The target is a RidA family protein from Minwuia.

Target sequence: MKPEMIVPDGQGWAPKHFHMAPATRAKGMIWMSGVVANQSEAGDGAMEAAIEQAFETIGQTLAAAGSDWDHVVDITSYHTDLDGQMKTFMAVKDRYLKGPDYPAWTAISITALAIPTGVVEIKVTAVEKDG

Starting antibody Fv, with its heavy (H:) and light (L:) chains each numbered sequentially: VH: DVQLQESGPSLVKPSQTLSLTCSVTGDSVSSNSWSWIRKFPGNRLEYMGYVRRTGNLYYNPSLKSRISITRDTSKNQYYLDLNSVTTEDTATYYCANFYLDYWGQGTLVTVSA VL: DIVLTQSPATLSVTPGNSVSLSCRASQSVIDHLHWYQQKSHESPRLLIKYASESASGIPSRFSGSGSGTDFTLSINSVETEDFGMYFCQQTFFNPMTFGGGTKLEIK

Structure prediction before any mutation:
Amino acid sequence: MKPEMIVPDGQGWAPKHFHMAPATRAKGMIWMSGVVANQSEAGDGAMEAAIEQAFETIGQTLAAAGSDWDHVVDITSYHTDLDGQMKTFMAVKDRYLKGPDYPAWTAISITALAIPTGVVEIKVTAVEKDG
Amino acid sequence: DVQLQESGPSLVKPSQTLSLTCSVTGDSVSSNSWSWIRKFPGNRLEYMGYVRRTGNLYYNPSLKSRISITRDTSKNQYYLDLNSVTTEDTATYYCANFYLDYWGQGTLVTVSA
Amino acid sequence: DIVLTQSPATLSVTPGNSVSLSCRASQSVIDHLHWYQQKSHESPRLLIKYASESASGIPSRFSGSGSGTDFTLSINSVETEDFGMYFCQQTFFNPMTFGGGTKLEIK
Repeated sequence: MKPEMIVPDGQGWAPKHFHMAPATRAKGMIWMSGVVANQSEAGDGAMEAAIEQAFETIGQTLAAAGSDWDHVVDITSYHTDLDGQMKTFMAVKDRYLKGPDYPAWTAISITALAIPTGVVEIKVTAVEKDG
Repeated sequence: DVQLQESGPSLVKPSQTLSLTCSVTGDSVSSNSWSWIRKFPGNRLEYMGYVRRTGNLYYNPSLKSRISITRDTSKNQYYLDLNSVTTEDTATYYCANFYLDYWGQGTLVTVSA
Repeated sequence: DIVLTQSPATLSVTPGNSVSLSCRASQSVIDHLHWYQQKSHESPRLLIKYASESASGIPSRFSGSGSGTDFTLSINSVETEDFGMYFCQQTFFNPMTFGGGTKLEIK
């Protein structure tokens, strides 16, 4: 029983250059690699745009894996500036994870991400859609 | 508009500490993240380190424990200290924001006896 | 450390002609590759961010392309004010590193 690697369009760099899967699928479960929100310039607007792009990437990967936002079971967010980022992060998160059933969520503060321009990294676990 | 200006000595003797100040206008030093970069003779650029708005620091390992970056929010300034300098530390020193789209004018520091 | 190798070291061009400058990374930086111009007695100026996105106020004759390990800065119809040094920089891994530069000079 071998897990399936899921590589959405535009994410071929992950297995090719870093030997990692954007997502793995096994036994109806989907584990995603963390998605980093990269900020390109100063300002809260640029931070929001970075977080929104990360959520867009997550959605694209969920779809490629046969899932969607309604089938996310768990998220963990790793924040480089939790106090300064949480309001914006929650506002963006609410656009994608609308309820009434919500995934589990852990948000923690960290000193650094592997990518220096990253503001938050988001780790997602989901299940396949029924059928 | 954000403006950055370096100030400090232009000549430092070997074994001394090089100390530079970056004065920030048009933004608060506590609200953003800030960098120090230097350019050696021969046009080689080195990223020295940064301080994040949280106060978290990064120092280039090439500088080991010789480098210190600090801030003073009341003066709206941040600082570079480089200990135990040698002639190999002769360079033009720049302050810049973290994203490197705003740079100071640069200040040439010569290390010689 | 990620090493960025710029080529050529010096590029001589007649104003009005077009040129391409190369930056090669020792490992993939995806698109976290940026380009700077530095003229004599000036600070570096950001031209291109994230491989291909123009910085604010940059003339359209400057464009960037590439991903992974191979990146190109293109200057269409070089003007006399374009002569100077060009550096690439990666921000994918600490320490952030710069290339050795390409000097663009009048032929």

Nothing here was measured at the bench: the structures and outcomes are all computed predictions.

## Step 1: H:Phe98Ile and L:Met96Leu

In terms of binding the target, H:Phe98Ile with L:Met96Leu presumably makes the binder far inferior to the parent sequence. Both original residues, in CDR-H3 and CDR-L3, rest against the target's Pro116 (target residues carry no prefix). L:Leu96 keeps that contact, but H:Ile98 only grazes Pro116 and Thr117. Hydrogen bonds from H:Asn56 and L:Tyr50 to the target backbone also disappear. The shorter, branched isoleucine may fill the space poorly, though this step cannot separate the two mutations. Neither is kept.

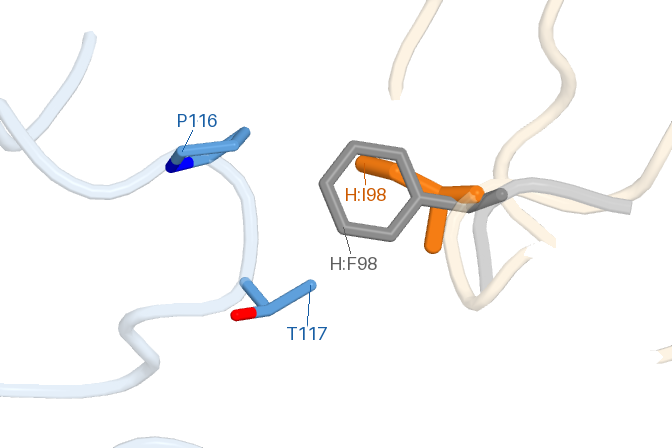
H:Phe98Ile near Pro116 and Thr117, with the old side chain in gray, the new one in orange and target residues in blue. Throughout, dashed lines are the polar contacts of just the one model drawn; the description keeps to bonds found in a majority of the models.

## Step 2: L:Phe92Leu

The L:Phe92Leu variant is predicted to behave as an improved binder. In CDR-L3, leucine meets the same hydrophobic partners as phenylalanine, Phe18 and Ile115, and neighboring L:Phe93 gains a contact with Ala114. A smaller aliphatic side chain may let the loop settle more comfortably on this patch. The variant becomes the parent sequence.

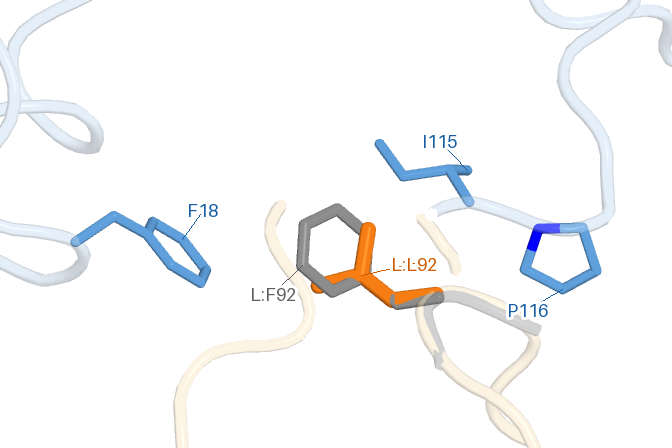
L:Phe92Leu with the target's Phe18, Ile115 and Pro116.

## Step 3: H:Phe98Trp and L:Tyr50Thr

In silico, H:Phe98Trp with L:Tyr50Thr should lower affinity for the target. L:Tyr50, in CDR-L2, lies against Ser40 and hydrogen-bonds to Thr117 and the Gln39 backbone, whereas the much shorter threonine hardly reaches Ser40. H:Trp98 holds on to Pro116 but loses Thr117. Either change could account for the decline, and both are discarded.

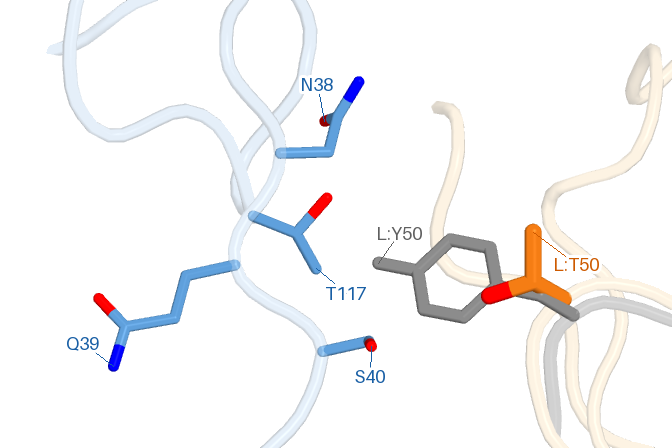
L:Tyr50Thr with the target's Asn38, Gln39, Ser40 and Thr117.

## Step 4: L:Asn94Ala

Introducing L:Asn94Ala is expected to raise binding to the target. This CDR-L3 position actually gives up most of its contact with Pro116, and the gains come in CDR-H2. There, H:Tyr50 forms a hydrogen bond to the Pro116 backbone, while H:Arg52 reaches Thr80 and bonds to the Gly118 backbone.

Some contacts go, including the hydrogen bonds from H:Asn56 to Thr111 and L:Tyr50 to Thr117. On balance, the small alanine seems to make room for the heavy chain to grip the Pro116 loop. It joins the parent sequence.

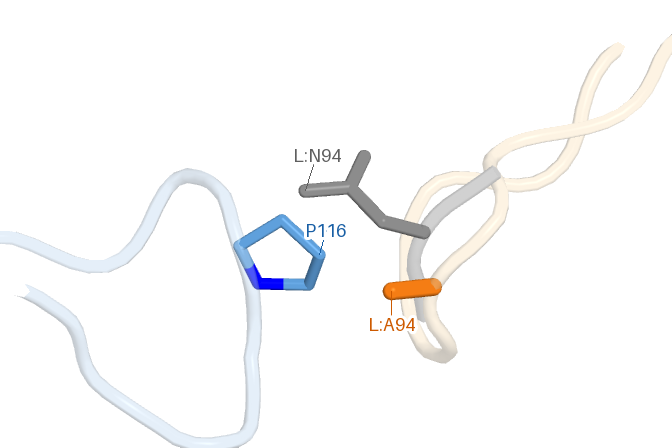
L:Asn94Ala beside the target's Pro116.

## Step 5: L:Ala94Arg

For target binding, L:Ala94Arg is presumably inferior to the parent sequence. Arginine does more locally than alanine, leaning on Pro116 and hydrogen-bonding to the Leu113 backbone. The bonds lost in step 4 also return. However, H:Tyr50 and H:Arg52 both lose their bonds to the Pro116 backbone, suggesting that bulk here displaces more valuable interactions. Alanine stays.

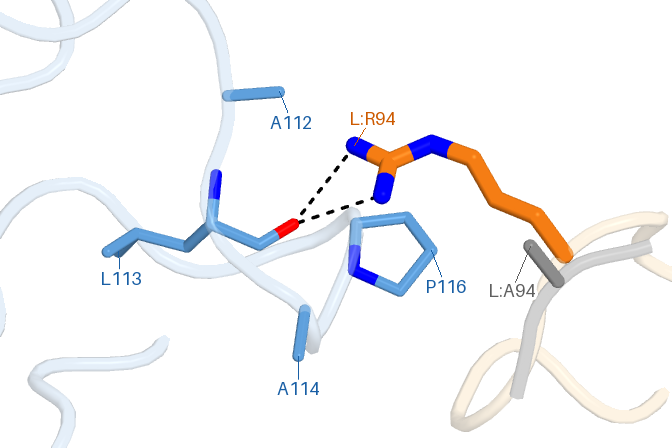
L:Ala94Arg with the target's Ala112, Leu113, Ala114 and Pro116.

## Step 6: L:Phe93Trp

The L:Phe93Trp variant is modelled as a binder roughly equivalent to the parent sequence. Either aromatic ring sits against Phe18, and the larger one finds no additional partner. The parent keeps phenylalanine.

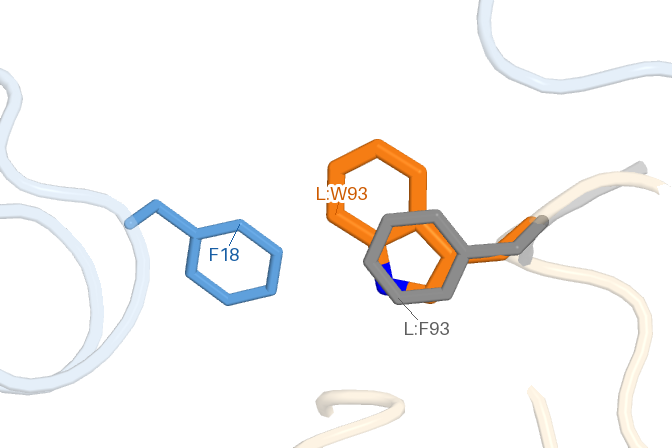
L:Phe93Trp next to the target's Phe18.

## Step 7: H:Arg53Glu and H:Phe98Leu

Computationally, H:Arg53Glu with H:Phe98Leu should weaken affinity. H:Arg53, in CDR-H2, forms a salt bridge with Asp81. Glutamate brings a like charge to that spot and makes only marginal contact. H:Leu98 preserves the contact with Thr117, while H:Tyr50 loses its bond to Pro116. Charge reversal is a plausible cause, but the leucine may contribute too. Neither is carried forward.

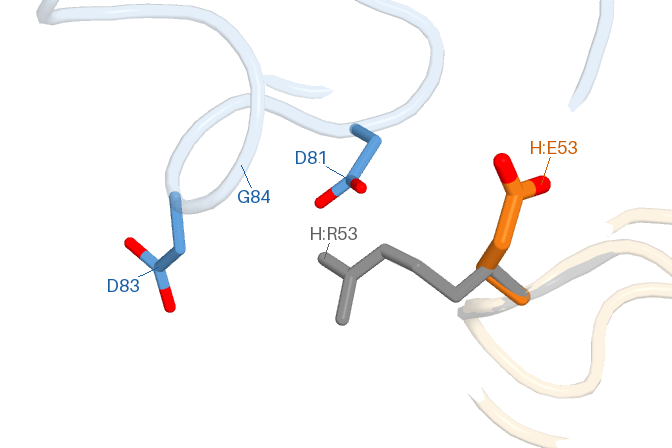
H:Arg53Glu with the target's Asp81, Asp83 and Gly84.

## Step 8: H:Asn56Trp

Introducing H:Asn56Trp is predicted to lower binding sharply. Asparagine at this CDR-H2 position touches Thr111, and tryptophan extends the contact to Ala112. Meanwhile, H:Tyr50 loses its bond to Pro116, H:Arg52 lets go of Thr80 and Gly118, and H:Asp101 comes close to the similarly charged Glu41. The large ring probably pushes the loop out of position, and the mutation is dropped.

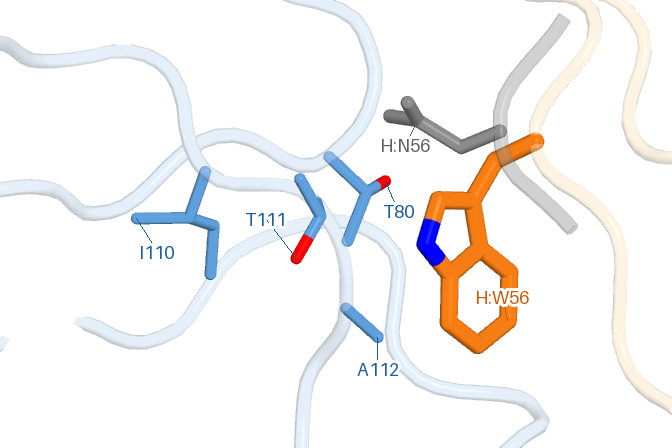
H:Asn56Trp with the target's Thr80, Ile110, Thr111 and Ala112.

## Step 9: H:Tyr99Pro

As a binder, H:Tyr99Pro is presumably much inferior to the parent sequence. The CDR-H3 tyrosine lies along Gln39, Glu41 and Ala42 and hydrogen-bonds to Gln39. Proline reaches only Ser40 and Glu41, has no hydrogen-bond donor, and may also distort the loop. New contacts elsewhere, including a salt bridge from H:Arg53 to Asp44, apparently cannot compensate. Tyrosine is retained.

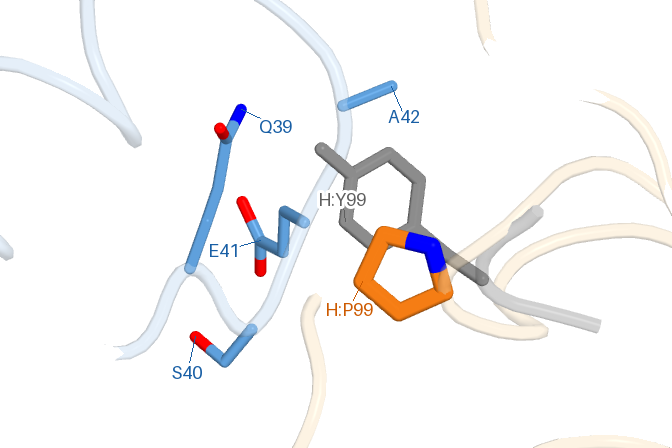
H:Tyr99Pro with the target's Gln39, Ser40, Glu41 and Ala42.

## Step 10: L:Glu53Gln

The L:Glu53Gln variant is expected to bind about as well as the parent sequence. The CDR-L2 glutamate hydrogen-bonds to Ser40, which glutamine merely brushes, and H:Asp101 again approaches Glu41. The bond to Ser40 therefore looks dispensable, but with no gain the parent is unchanged.

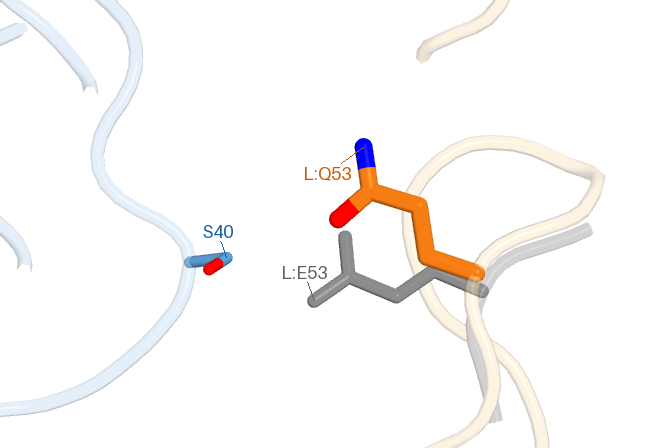
L:Glu53Gln near the target's Ser40.

## Step 11: H:Arg53Leu

In silico, H:Arg53Leu should greatly lower affinity. Leucine still touches Asp81 but cannot form the salt bridge. Hydrogen bonds from H:Tyr50 to Pro116, H:Arg52 to Gly118 and L:His32 to Asn38 vanish as well. With no accompanying mutation, this result points more directly to the arginine as an anchor for the wider interface. It stays.

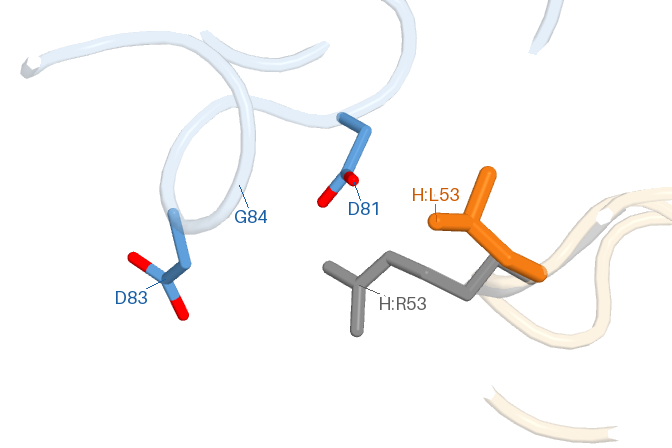
H:Arg53Leu with the target's Asp81, Asp83 and Gly84.

## Step 12: L:His32Asn

Introducing L:His32Asn is predicted to reduce binding. The CDR-L1 histidine both rests against Asn38 and hydrogen-bonds to it. Asparagine is also polar, but it scarcely makes contact, presumably because it lacks the ring's reach. The parent keeps histidine.

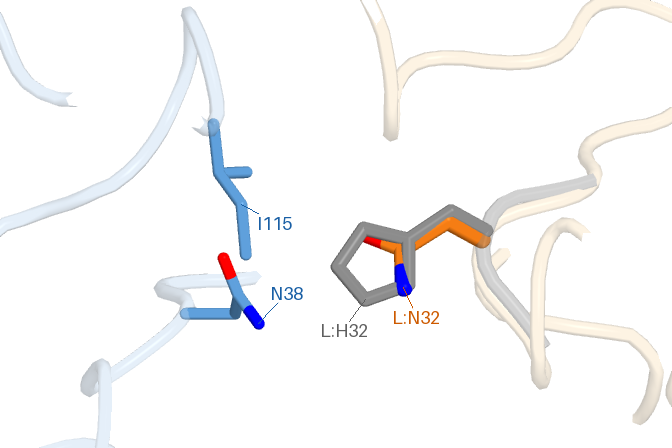
L:His32Asn with the target's Asn38 and Ile115.

## Step 13: L:Leu92Met

In terms of binding, L:Leu92Met presumably leaves the design on par with the parent sequence. Methionine contacts Phe18 and Ile115 just as leucine does, consistent with a site suited to medium-sized, nonaromatic hydrophobic residues. Leucine remains.

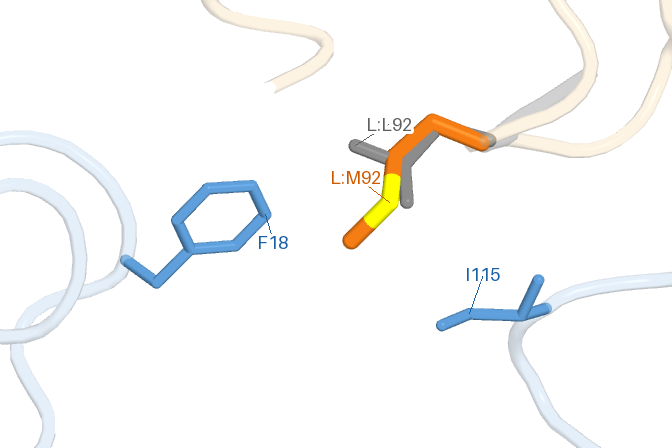
L:Leu92Met with the target's Phe18 and Ile115.

## Step 14: H:Asp101Gln and L:Ser28Phe

The variant carrying H:Asp101Gln and L:Ser28Phe is predicted to be an improved binder. H:Asp101, in CDR-H3, has no stable target contact. Glutamine removes a negative charge near Glu41, lies against that residue and hydrogen-bonds to the Ala42 backbone. In CDR-L1, L:Ser28 touches only His17, whereas phenylalanine meets the aromatic cluster of Trp13, His17 and Phe18. Both changes make chemical sense, and their contributions cannot be separated. Both enter the parent sequence.

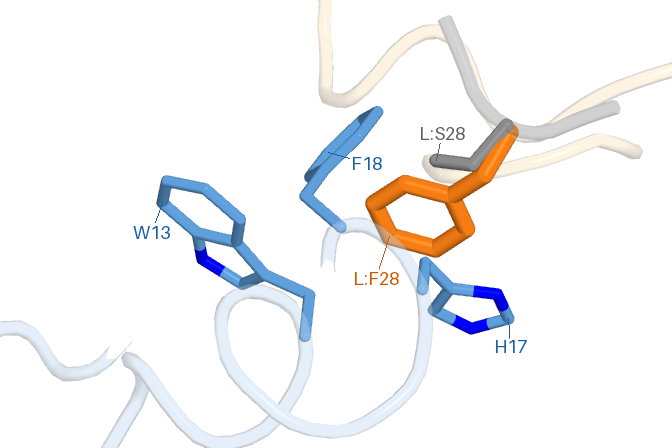
L:Ser28Phe with the target's Trp13, His17 and Phe18.

## Step 15: L:Met96Leu

According to the model, L:Met96Leu should not appreciably alter affinity. Methionine contacts Pro116 and Thr117, while leucine keeps only Pro116. This tolerance suggests that H:Phe98Ile drove the loss in step 1, although the surrounding sequence has since changed. Methionine stays.

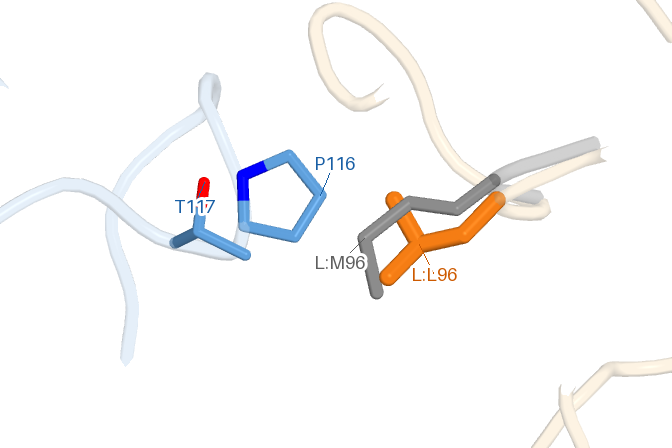
L:Met96Leu with the target's Pro116 and Thr117.

## The resulting design

The best design comes from step 14 and carries L:Phe92Leu, L:Asn94Ala, H:Asp101Gln and L:Ser28Phe. It is predicted to bind far better than the starting antibody, and its interface is modelled with confidence.

Final sequence: VH: DVQLQESGPSLVKPSQTLSLTCSVTGDSVSSNSWSWIRKFPGNRLEYMGYVRRTGNLYYNPSLKSRISITRDTSKNQYYLDLNSVTTEDTATYYCANFYLQYWGQGTLVTVSA VL: DIVLTQSPATLSVTPGNSVSLSCRASQFVIDHLHWYQQKSHESPRLLIKYASESASGIPSRFSGSGSGTDFTLSINSVETEDFGMYFCQQTLFAPMTFGGGTKLEIK

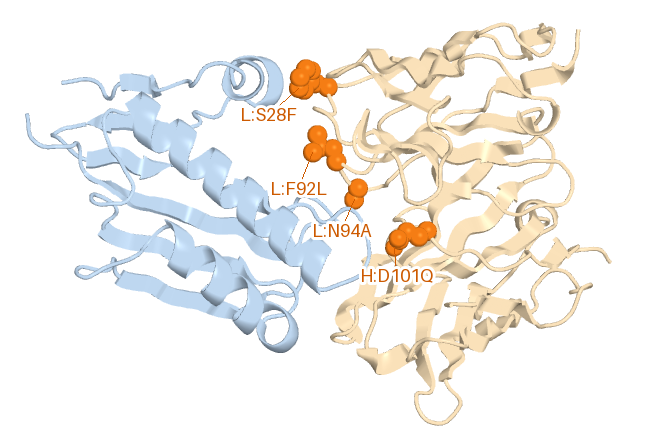
The whole final complex, with the target in pale blue, the binder in pale orange and side chains that differ from the start as orange spheres.

## What this target wants

The predictions favor a positive charge facing Asp81, supplied by H:Arg53, and leave little room for bulk around the Pro116 loop. A small residue at L:94 and a modest one at H:56 appear to let H:Tyr50 and H:Arg52 bond to that loop's backbone. Phenylalanine is the safest choice at H:98, though its replacements were tested only alongside other mutations.

Along Asn38 to Ala42, the predictions favor polar rings at H:Tyr99 and L:His32, and probably L:Tyr50, with L:Lys49 pairing with Glu41. The hydrophobic patch around Phe18 suits leucine or methionine at L:92 and an aromatic residue at L:93. Phenylalanine at L:28 and neutral glutamine at H:101 are favored as a pair.

The changes to avoid are removing the H:53 charge, crowding H:56 or L:94, and swapping the rings at H:99 or L:32 for shorter side chains. A new local contact is a poor trade if it costs the surrounding hydrogen bonds.